# Pairing a minibinder with the strand edge of an EVE domain

An exposed β-strand offers backbone hydrogen bonds that water can also satisfy. A binder must displace that water while accommodating the greasy and charged side chains nearby. Here the strand belongs to an EVE domain-containing protein from unclassified Candidatus Bathyarchaeota.

Target: MPKTEGYILRIATKEWVKQVFDMAIYYTSARRKWKVGQTIIFVHKTNVGDAVVGYGKIGNVYSFDELSEEEKRYCEMHGWKKALEFTYVVNFGNPLPLRNTFLKELKLRGKTLHSFPLSKEQIDSIISKAEKMQKTKA

Starting binder: MFLFIFDVYRRGEWVSTFAIAADGSGEDFVEVLERIGSVIEGPDNYEIRIYDQGPDRRIPPKLLMVIRYKQ

A model of the two together, with the target as the first chain:
């Protein structure tokens, strides 16, 4: 079985997209073996469908009990149980539609896409395609 | 929260933003610089704006440097 080196995480709203890239933090209820060094590919639904809007490298994983009191209240409001904090994040100006990645062939949608595990090769493929997307003339 | 924020523009149009957290490593910094290079191609004029955010997100980031590239 290929080693999991990261995950896809969906971001539901534009406000939460801004939060991820302004604060380098993602709150989640998903139950995965989060590890420092893993890459998170962020997906958000755009006017052209689900698309890669960026990525981040996990630097810290906080359980609910490790969160500040303000963060605990915020997580309780939304049903979140953990925070992923990133050592860096990358926000793409030209989102990469998922239909332009190998994910199209897997026909992943909705909740089967959320927290989908990725190998290193899959992560590299997605990031390379997303970077190429940034190189086109606007 | 962020040590540095790198905003990349191509002929005035936003291309990507790279942000390194305050607790990021030197390896993170090197990797980010390499990834910035991976979104730049060709003879187009690029501008990289480098900001210091500091710990308080309510304070606007302070512009530290603007680097212009022609390739």
């Amino acid at each position: 079985m290929p080693k999991t080196e990261g995950y896809i995480l969906r971001i539901a709203t534009k406000e939460w997209v801004k939060q991820v890239f302004d604060m380098a933090i993602y709150y989640t209820s998903a139950r995965r073996k989060w590890k420092v060094g893993q890459t998170i590919i962020f997906v958000h639904k755009t006017n052209v469908g689900d698309a890669v809007v960026g990525y981040g490298k996990i630097g810290n994983v906080y359980s609910f009990d490790e969160l500040s009191e303000e963060e605990k209240r915020y997580c309780e409001m939304h049903g979140w149980k953990k925070a992923l904090e990133f050592t860096y994040v990358v926000n793409f100006g030209n989102p990469l539609p998922l239909r332009n990645t190998f994910l199209k062939e897997l026909k992943l949608r909705g909740k089967t896409l959320h927290s989908f595990p990725l190998s290193k090769e899959q992560i590299d493929s997605i990031i390379s395609k997303a970077e190429k997307m940034q190189k086109t003339k606007a | 929260m962020f040590l540095f924020i790198f905003d990349v523009y191509r002929r005035g149009e936003w291309v990507s933003t790279f942000a390194i957290a305050a607790d990021g490593s030197g390896e993170d910094f090197v990797e980010v610089l390499e990834r910035i290079g991976s979104v730049i191609e060709g003879p187009d004029n690029y501008e990289i704006r480098i900001y210091d955010q500091g710990p308080d997100r309510r304070i606007p980031p302070k512009l530290l440097m603007v680097i212009r590239y022609k390739q």

The 71-residue binder pairs its second strand with target T87, V89, N91 and G93, while its first helix meets target Y88 and E131. All structures and outcomes here are computed predictions, and real binding may differ. Each design makes replacements in the current lead, the best binder so far.

## G to Y at position 24, D to E at position 44

Binder loop residues G24 and D44 graze target T87 and K137, respectively. What happens when both grow?

Result: A large predicted loss. The model cannot place the binder reliably, so contacts offer no explanation.

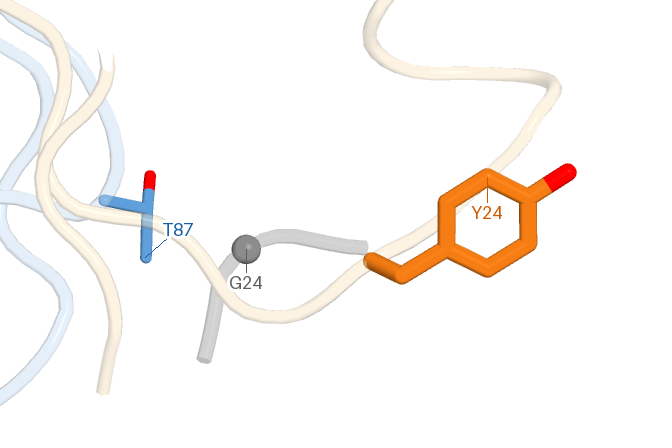
Binder G (gray) to Y (orange) at position 24, overlaid on the lead's pose beside target T87 (blue). Each close-up shows one of several predicted models, with close polar atoms joined by dashes; the text goes by what most predictions agree on, which may be fewer bonds.

## F to I at position 18, G to N at position 24

Binder F18, in the second strand, rests against target V90, and G24 skims target T87. Do a branched chain and an amide suit these spots?

Result: The design ranks far lower. I18 still meets V90, while N24 has no lasting contact. Either lost aromatic surface or an altered loop could be responsible.

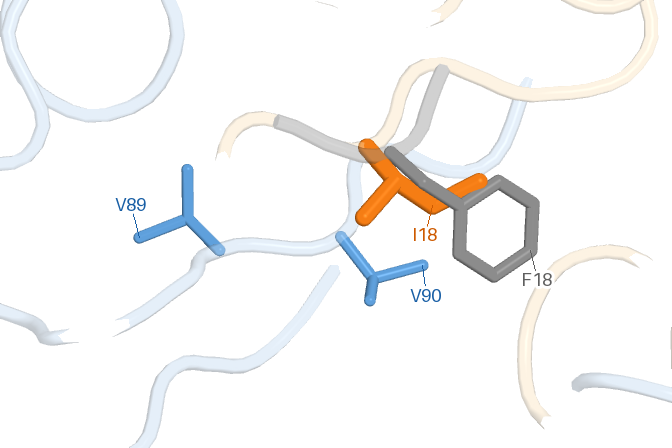
F to I at position 18, with target V89 and V90.

## A to F at position 19

Binder A19 pairs backbone to backbone with target V89. How does a ring fare here?

Result: It is predicted to be very harmful. No reliable pose emerges; perhaps the bulk prevents the strands from pairing.

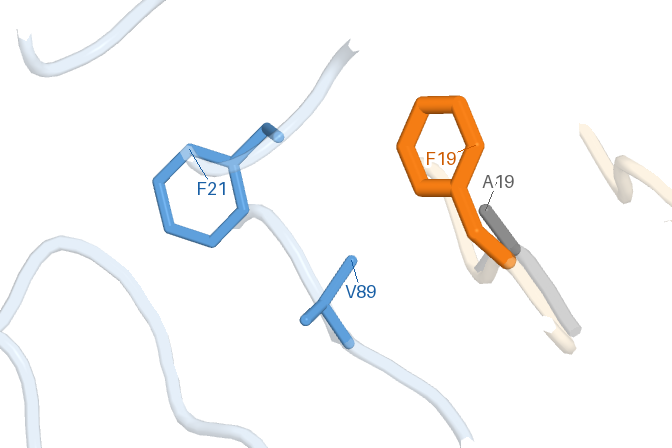
A to F at position 19, with target F21 and V89.

## E to Y at position 13, S to N at position 16

In the binder's second strand, E13 has no steady partner, and S16 brushes target N91, F92, G93 and Q134. What do larger side chains do?

Result: Binding is far less likely, by the model. The pose is uncertain, and neither replacement can be singled out.

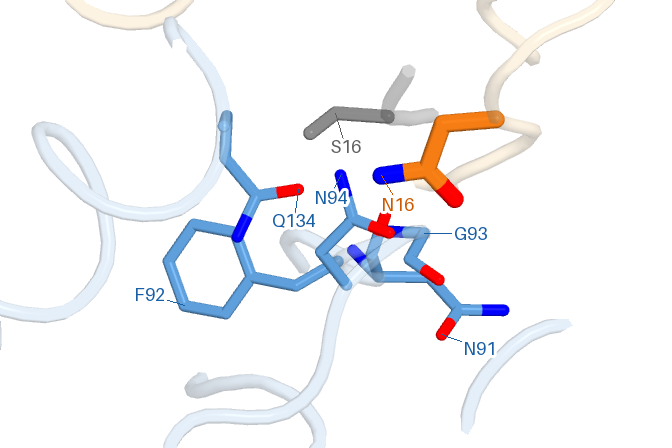
S to N at position 16, overlaid on the lead's pose near target N91–N94 and Q134.

## W to Y at position 14, S to K at position 16

Binder W14 lies across target N91, F92 and G93, which S16 also grazes. Can a smaller ring and a long cation serve?

Result: The pair underperforms badly in silico, without a dependable pose. Reduced ring coverage or a crowded lysine might explain this.

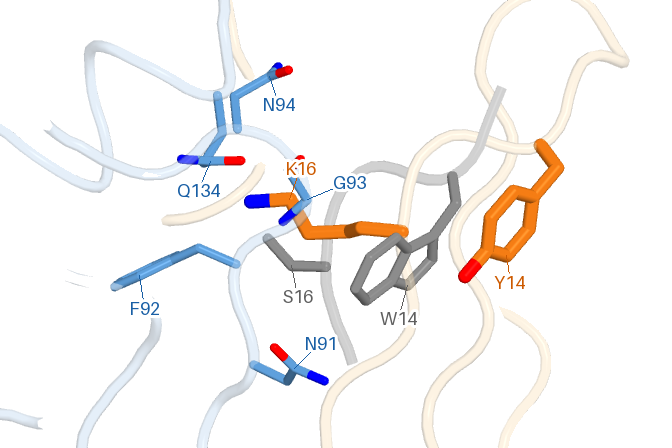
W to Y at position 14 and S to K at position 16, overlaid on the lead's pose near target N91–N94.

## E to R at position 13, R to I at position 35

Binder E13 lacks a stable contact, while helical R35 forms a salt bridge with target E131. What follows from rearranging these charges?

Result: A large predicted loss, with no trustworthy placement. Isoleucine cannot form the bridge, which may contribute.

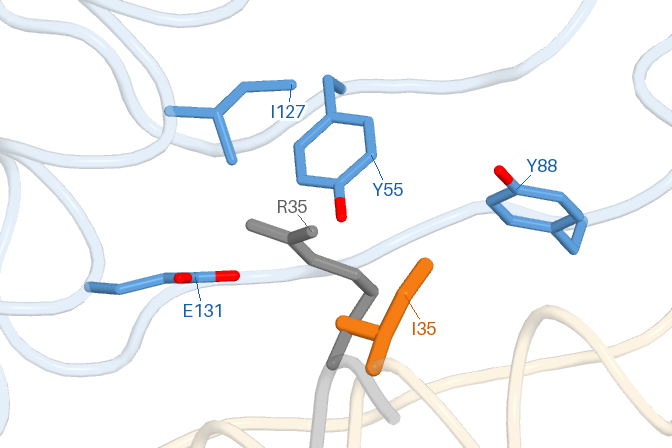
R to I at position 35, with target Y55, Y88, I127 and E131.

## F to M at position 2, S to A at position 16

Binder loop residue F2 touches target A24 and V89; S16 lightly meets the region around target F92. What if the ring and hydroxyl go?

Result: This design ranks higher and becomes the current lead. M2 makes no steady contact, while A16 settles against F92. A methyl may suit that aromatic neighbor better, though the replacements are not tested separately.

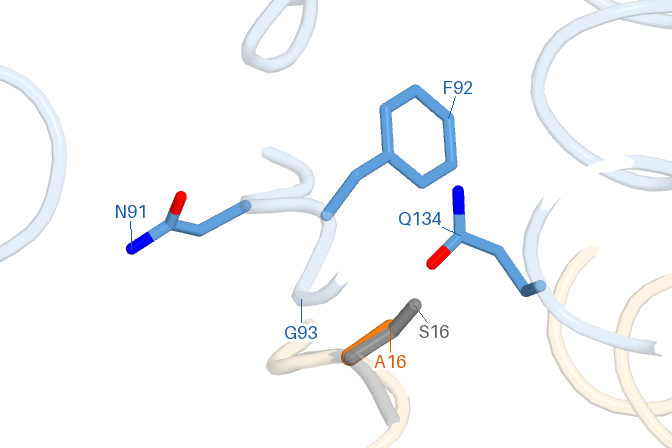
S to A at position 16, with target N91–G93 and Q134.

## A to M at position 16

Binder A16 now contacts target F92. How does a longer nonpolar chain compare?

Result: It underperforms in silico. M16 keeps that contact, but binder S38, V39 and E41 lose packing against the target's helix, suggesting that methionine props the surfaces apart.

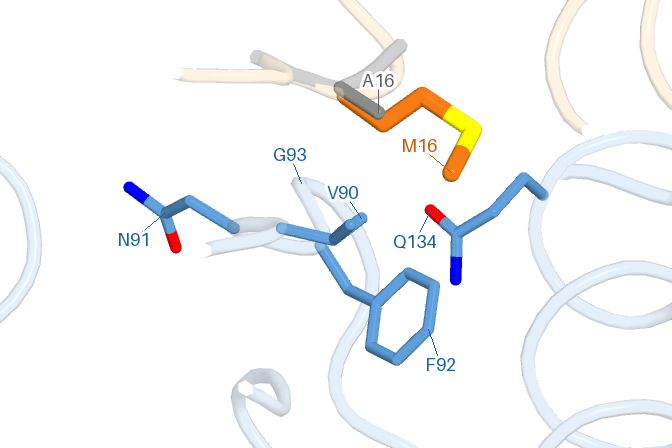
A to M at position 16, with target V90–G93 and Q134.

## A to L at position 21

Binder strand residue A21 both touches target T87 and bonds to its backbone. What does leucine change?

Result: The replacement is predicted to be harmful. L21 keeps the backbone bond and reaches target E85, but binder D28 loses its links to target K57 and T87, possibly a poor trade.

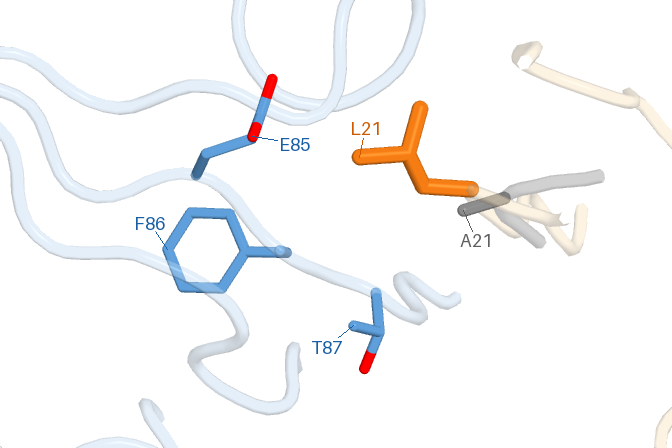
A to L at position 21, with target E85, F86 and T87.

## G to A at position 24

In the current lead, loop residue G24 has no persistent target contact. Does one methyl matter?

Result: A large predicted gain, and the replacement is carried forward. Binder A24 only grazes target T87, and binder D28 trades its hydrogen bond to T87 for packing. These contacts explain little; alanine may stiffen the loop without the bulk of tyrosine or asparagine.

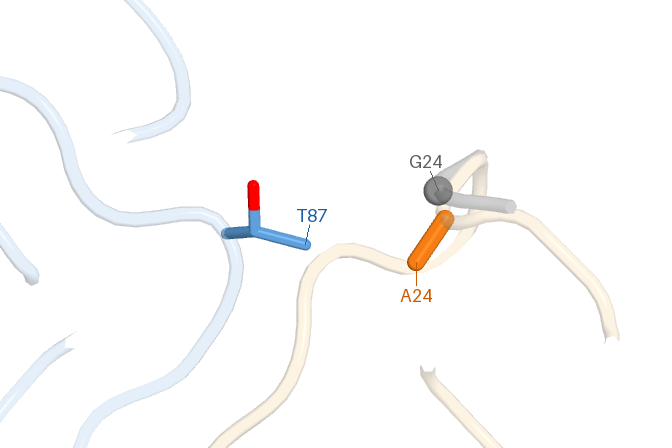
G to A at position 24, with target T87.

## I to H at position 20, D to G at position 28

Binder strand residue I20 leans on target Y88; helical D28 forms a salt bridge with target K57 and touches T87. Can histidine and glycine stand in?

Result: The design ranks far lower. H20 bonds to the T87 backbone instead of covering Y88, G28 disengages, and binder E31 loses its hydrogen bond to Y88. Weaker engagement of that ring is a plausible cause.

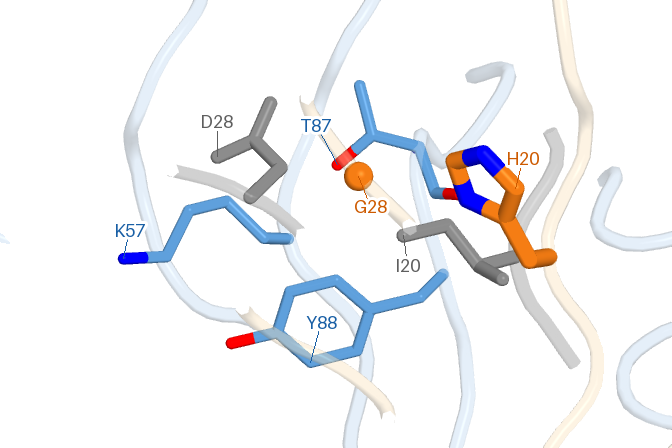
I to H at position 20 and D to G at position 28, with target K57, T87 and Y88.

## F to Y at position 18, V to G at position 39

Binder F18 meets target V90, and helical V39 meets target E131 and Q134. What comes of adding a hydroxyl and removing a side chain?

Result: Binding is less likely, by the model. Y18 retains its contact, but G39 merely brushes target K135, and binder S38 and E41 lose packing. Glycine may loosen the helix, or the hydroxyl may fit poorly.

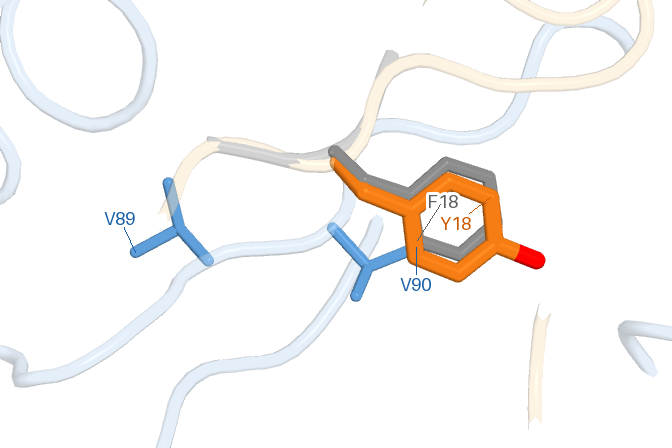
F to Y at position 18, with target V89 and V90.

## R to L at position 10, P to V at position 43

Binder R10, in the first strand, skims target Q134 through K137; loop residue P43 has no steady partner. How do leucine and valine fare?

Result: The pair outperforms in silico and joins the current lead. Both contact target K135, L10 also reaches target A138, and binder R11 bonds to the A138 backbone. Nonpolar groups may suit lysine's hydrocarbon stem better than another positive charge does.

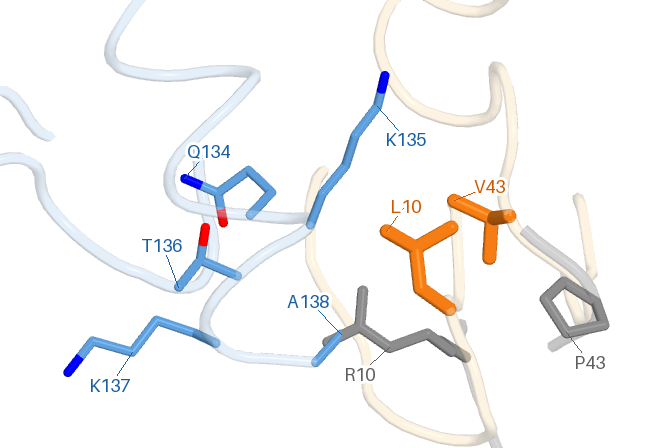
R to L at position 10 and P to V at position 43, with target Q134–A138.

## R to I at position 57

Binder loop residue R57 bonds to the backbone of target D22 and touches target M23. Does its polar tip matter?

Result: The replacement is predicted to be harmless, ranking about level, and is not kept. I57 retains only the M23 contact, so the hydrogen bond seems dispensable.

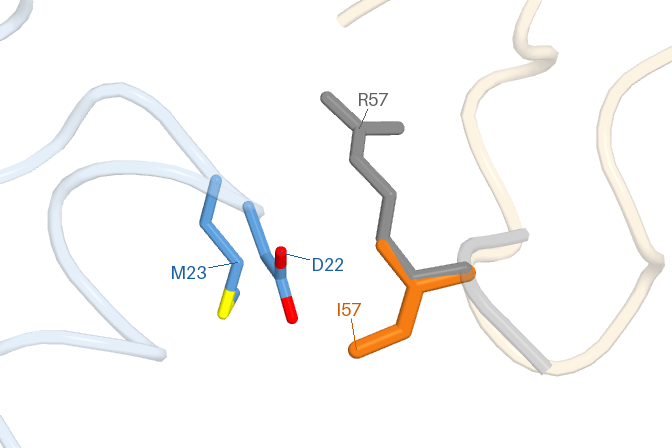
R to I at position 57, with target D22 and M23.

## L to Y at position 10, F to H at position 18

Binder L10 lies against target K135 and A138, and F18 against target V90. What do polar rings bring?

Result: A large predicted loss. Both keep their partners, though binder R11 loses its bond to A138. Histidine may match nonpolar V90 poorly, but tyrosine could share responsibility.

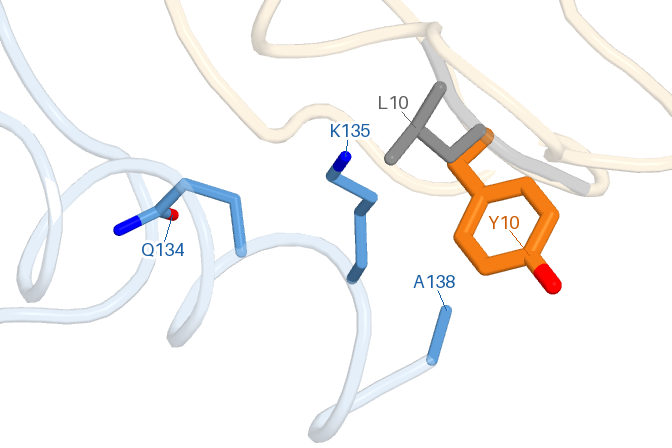
L to Y at position 10, with target Q134, K135 and A138.

## V to S at position 15, D to G at position 28

Binder strand residue V15 pairs with target G93 and touches Q134, while D28 engages target K57 and T87. What happens when both shrink?

Result: The ranking is about unchanged, and the current lead stays. S15 keeps the backbone bond; G28 loses the salt bridge and only grazes target Y88. This tolerance suggests that H20 drives the earlier loss involving G28.

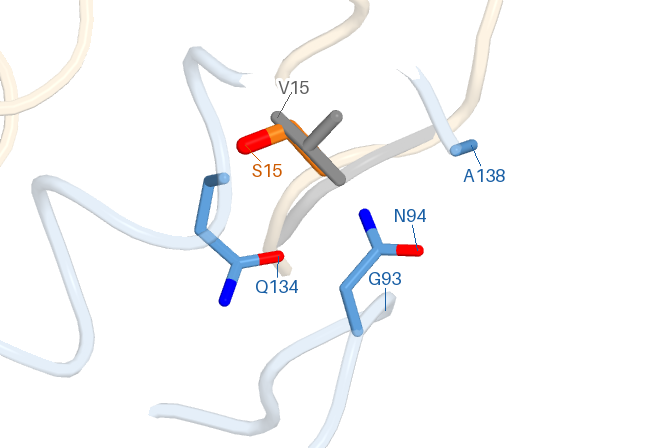
V to S at position 15, with target G93, N94, Q134 and A138.

## What the predictions favor

The best design carries M2, L10, A16, A24 and V43, and is far more likely to bind than the start, by the model.

Final binder: MMLFIFDVYLRGEWVATFAIAADASGEDFVEVLERIGSVIEGVDNYEIRIYDQGPDRRIPPKLLMVIRYKQ

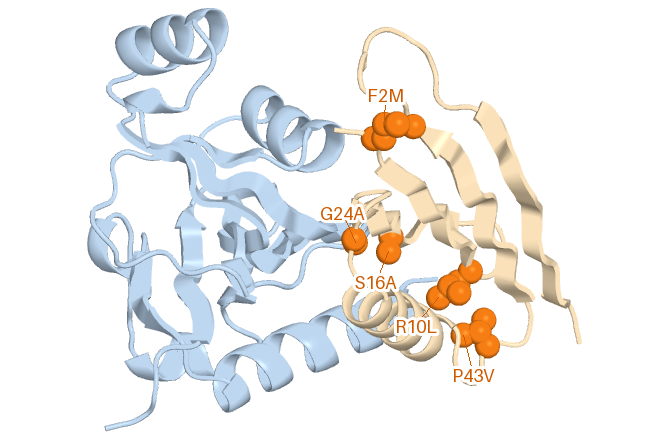
The final complex, target pale blue and binder pale orange, with changed side chains as orange spheres.

The predictions favor a binder strand whose positions 15, 17, 19 and 21 pair with the target's backbone. Nonpolar side chains accompany it: binder W14 over target N91–G93, F18 on target V90, and I20 on target Y88. Alanine is favored at binder positions 16, 19, 21 and 24. At the target's helix, the preferred design sets binder R35 against target E131, and aliphatic L10 and V43 against target K135.

The predictions discourage bulk at the alanine positions and, less certainly because those replacements come in pairs, polar rings at 18 or 20 and glycine at 39. The charges at binder positions 28 and 57 appear optional.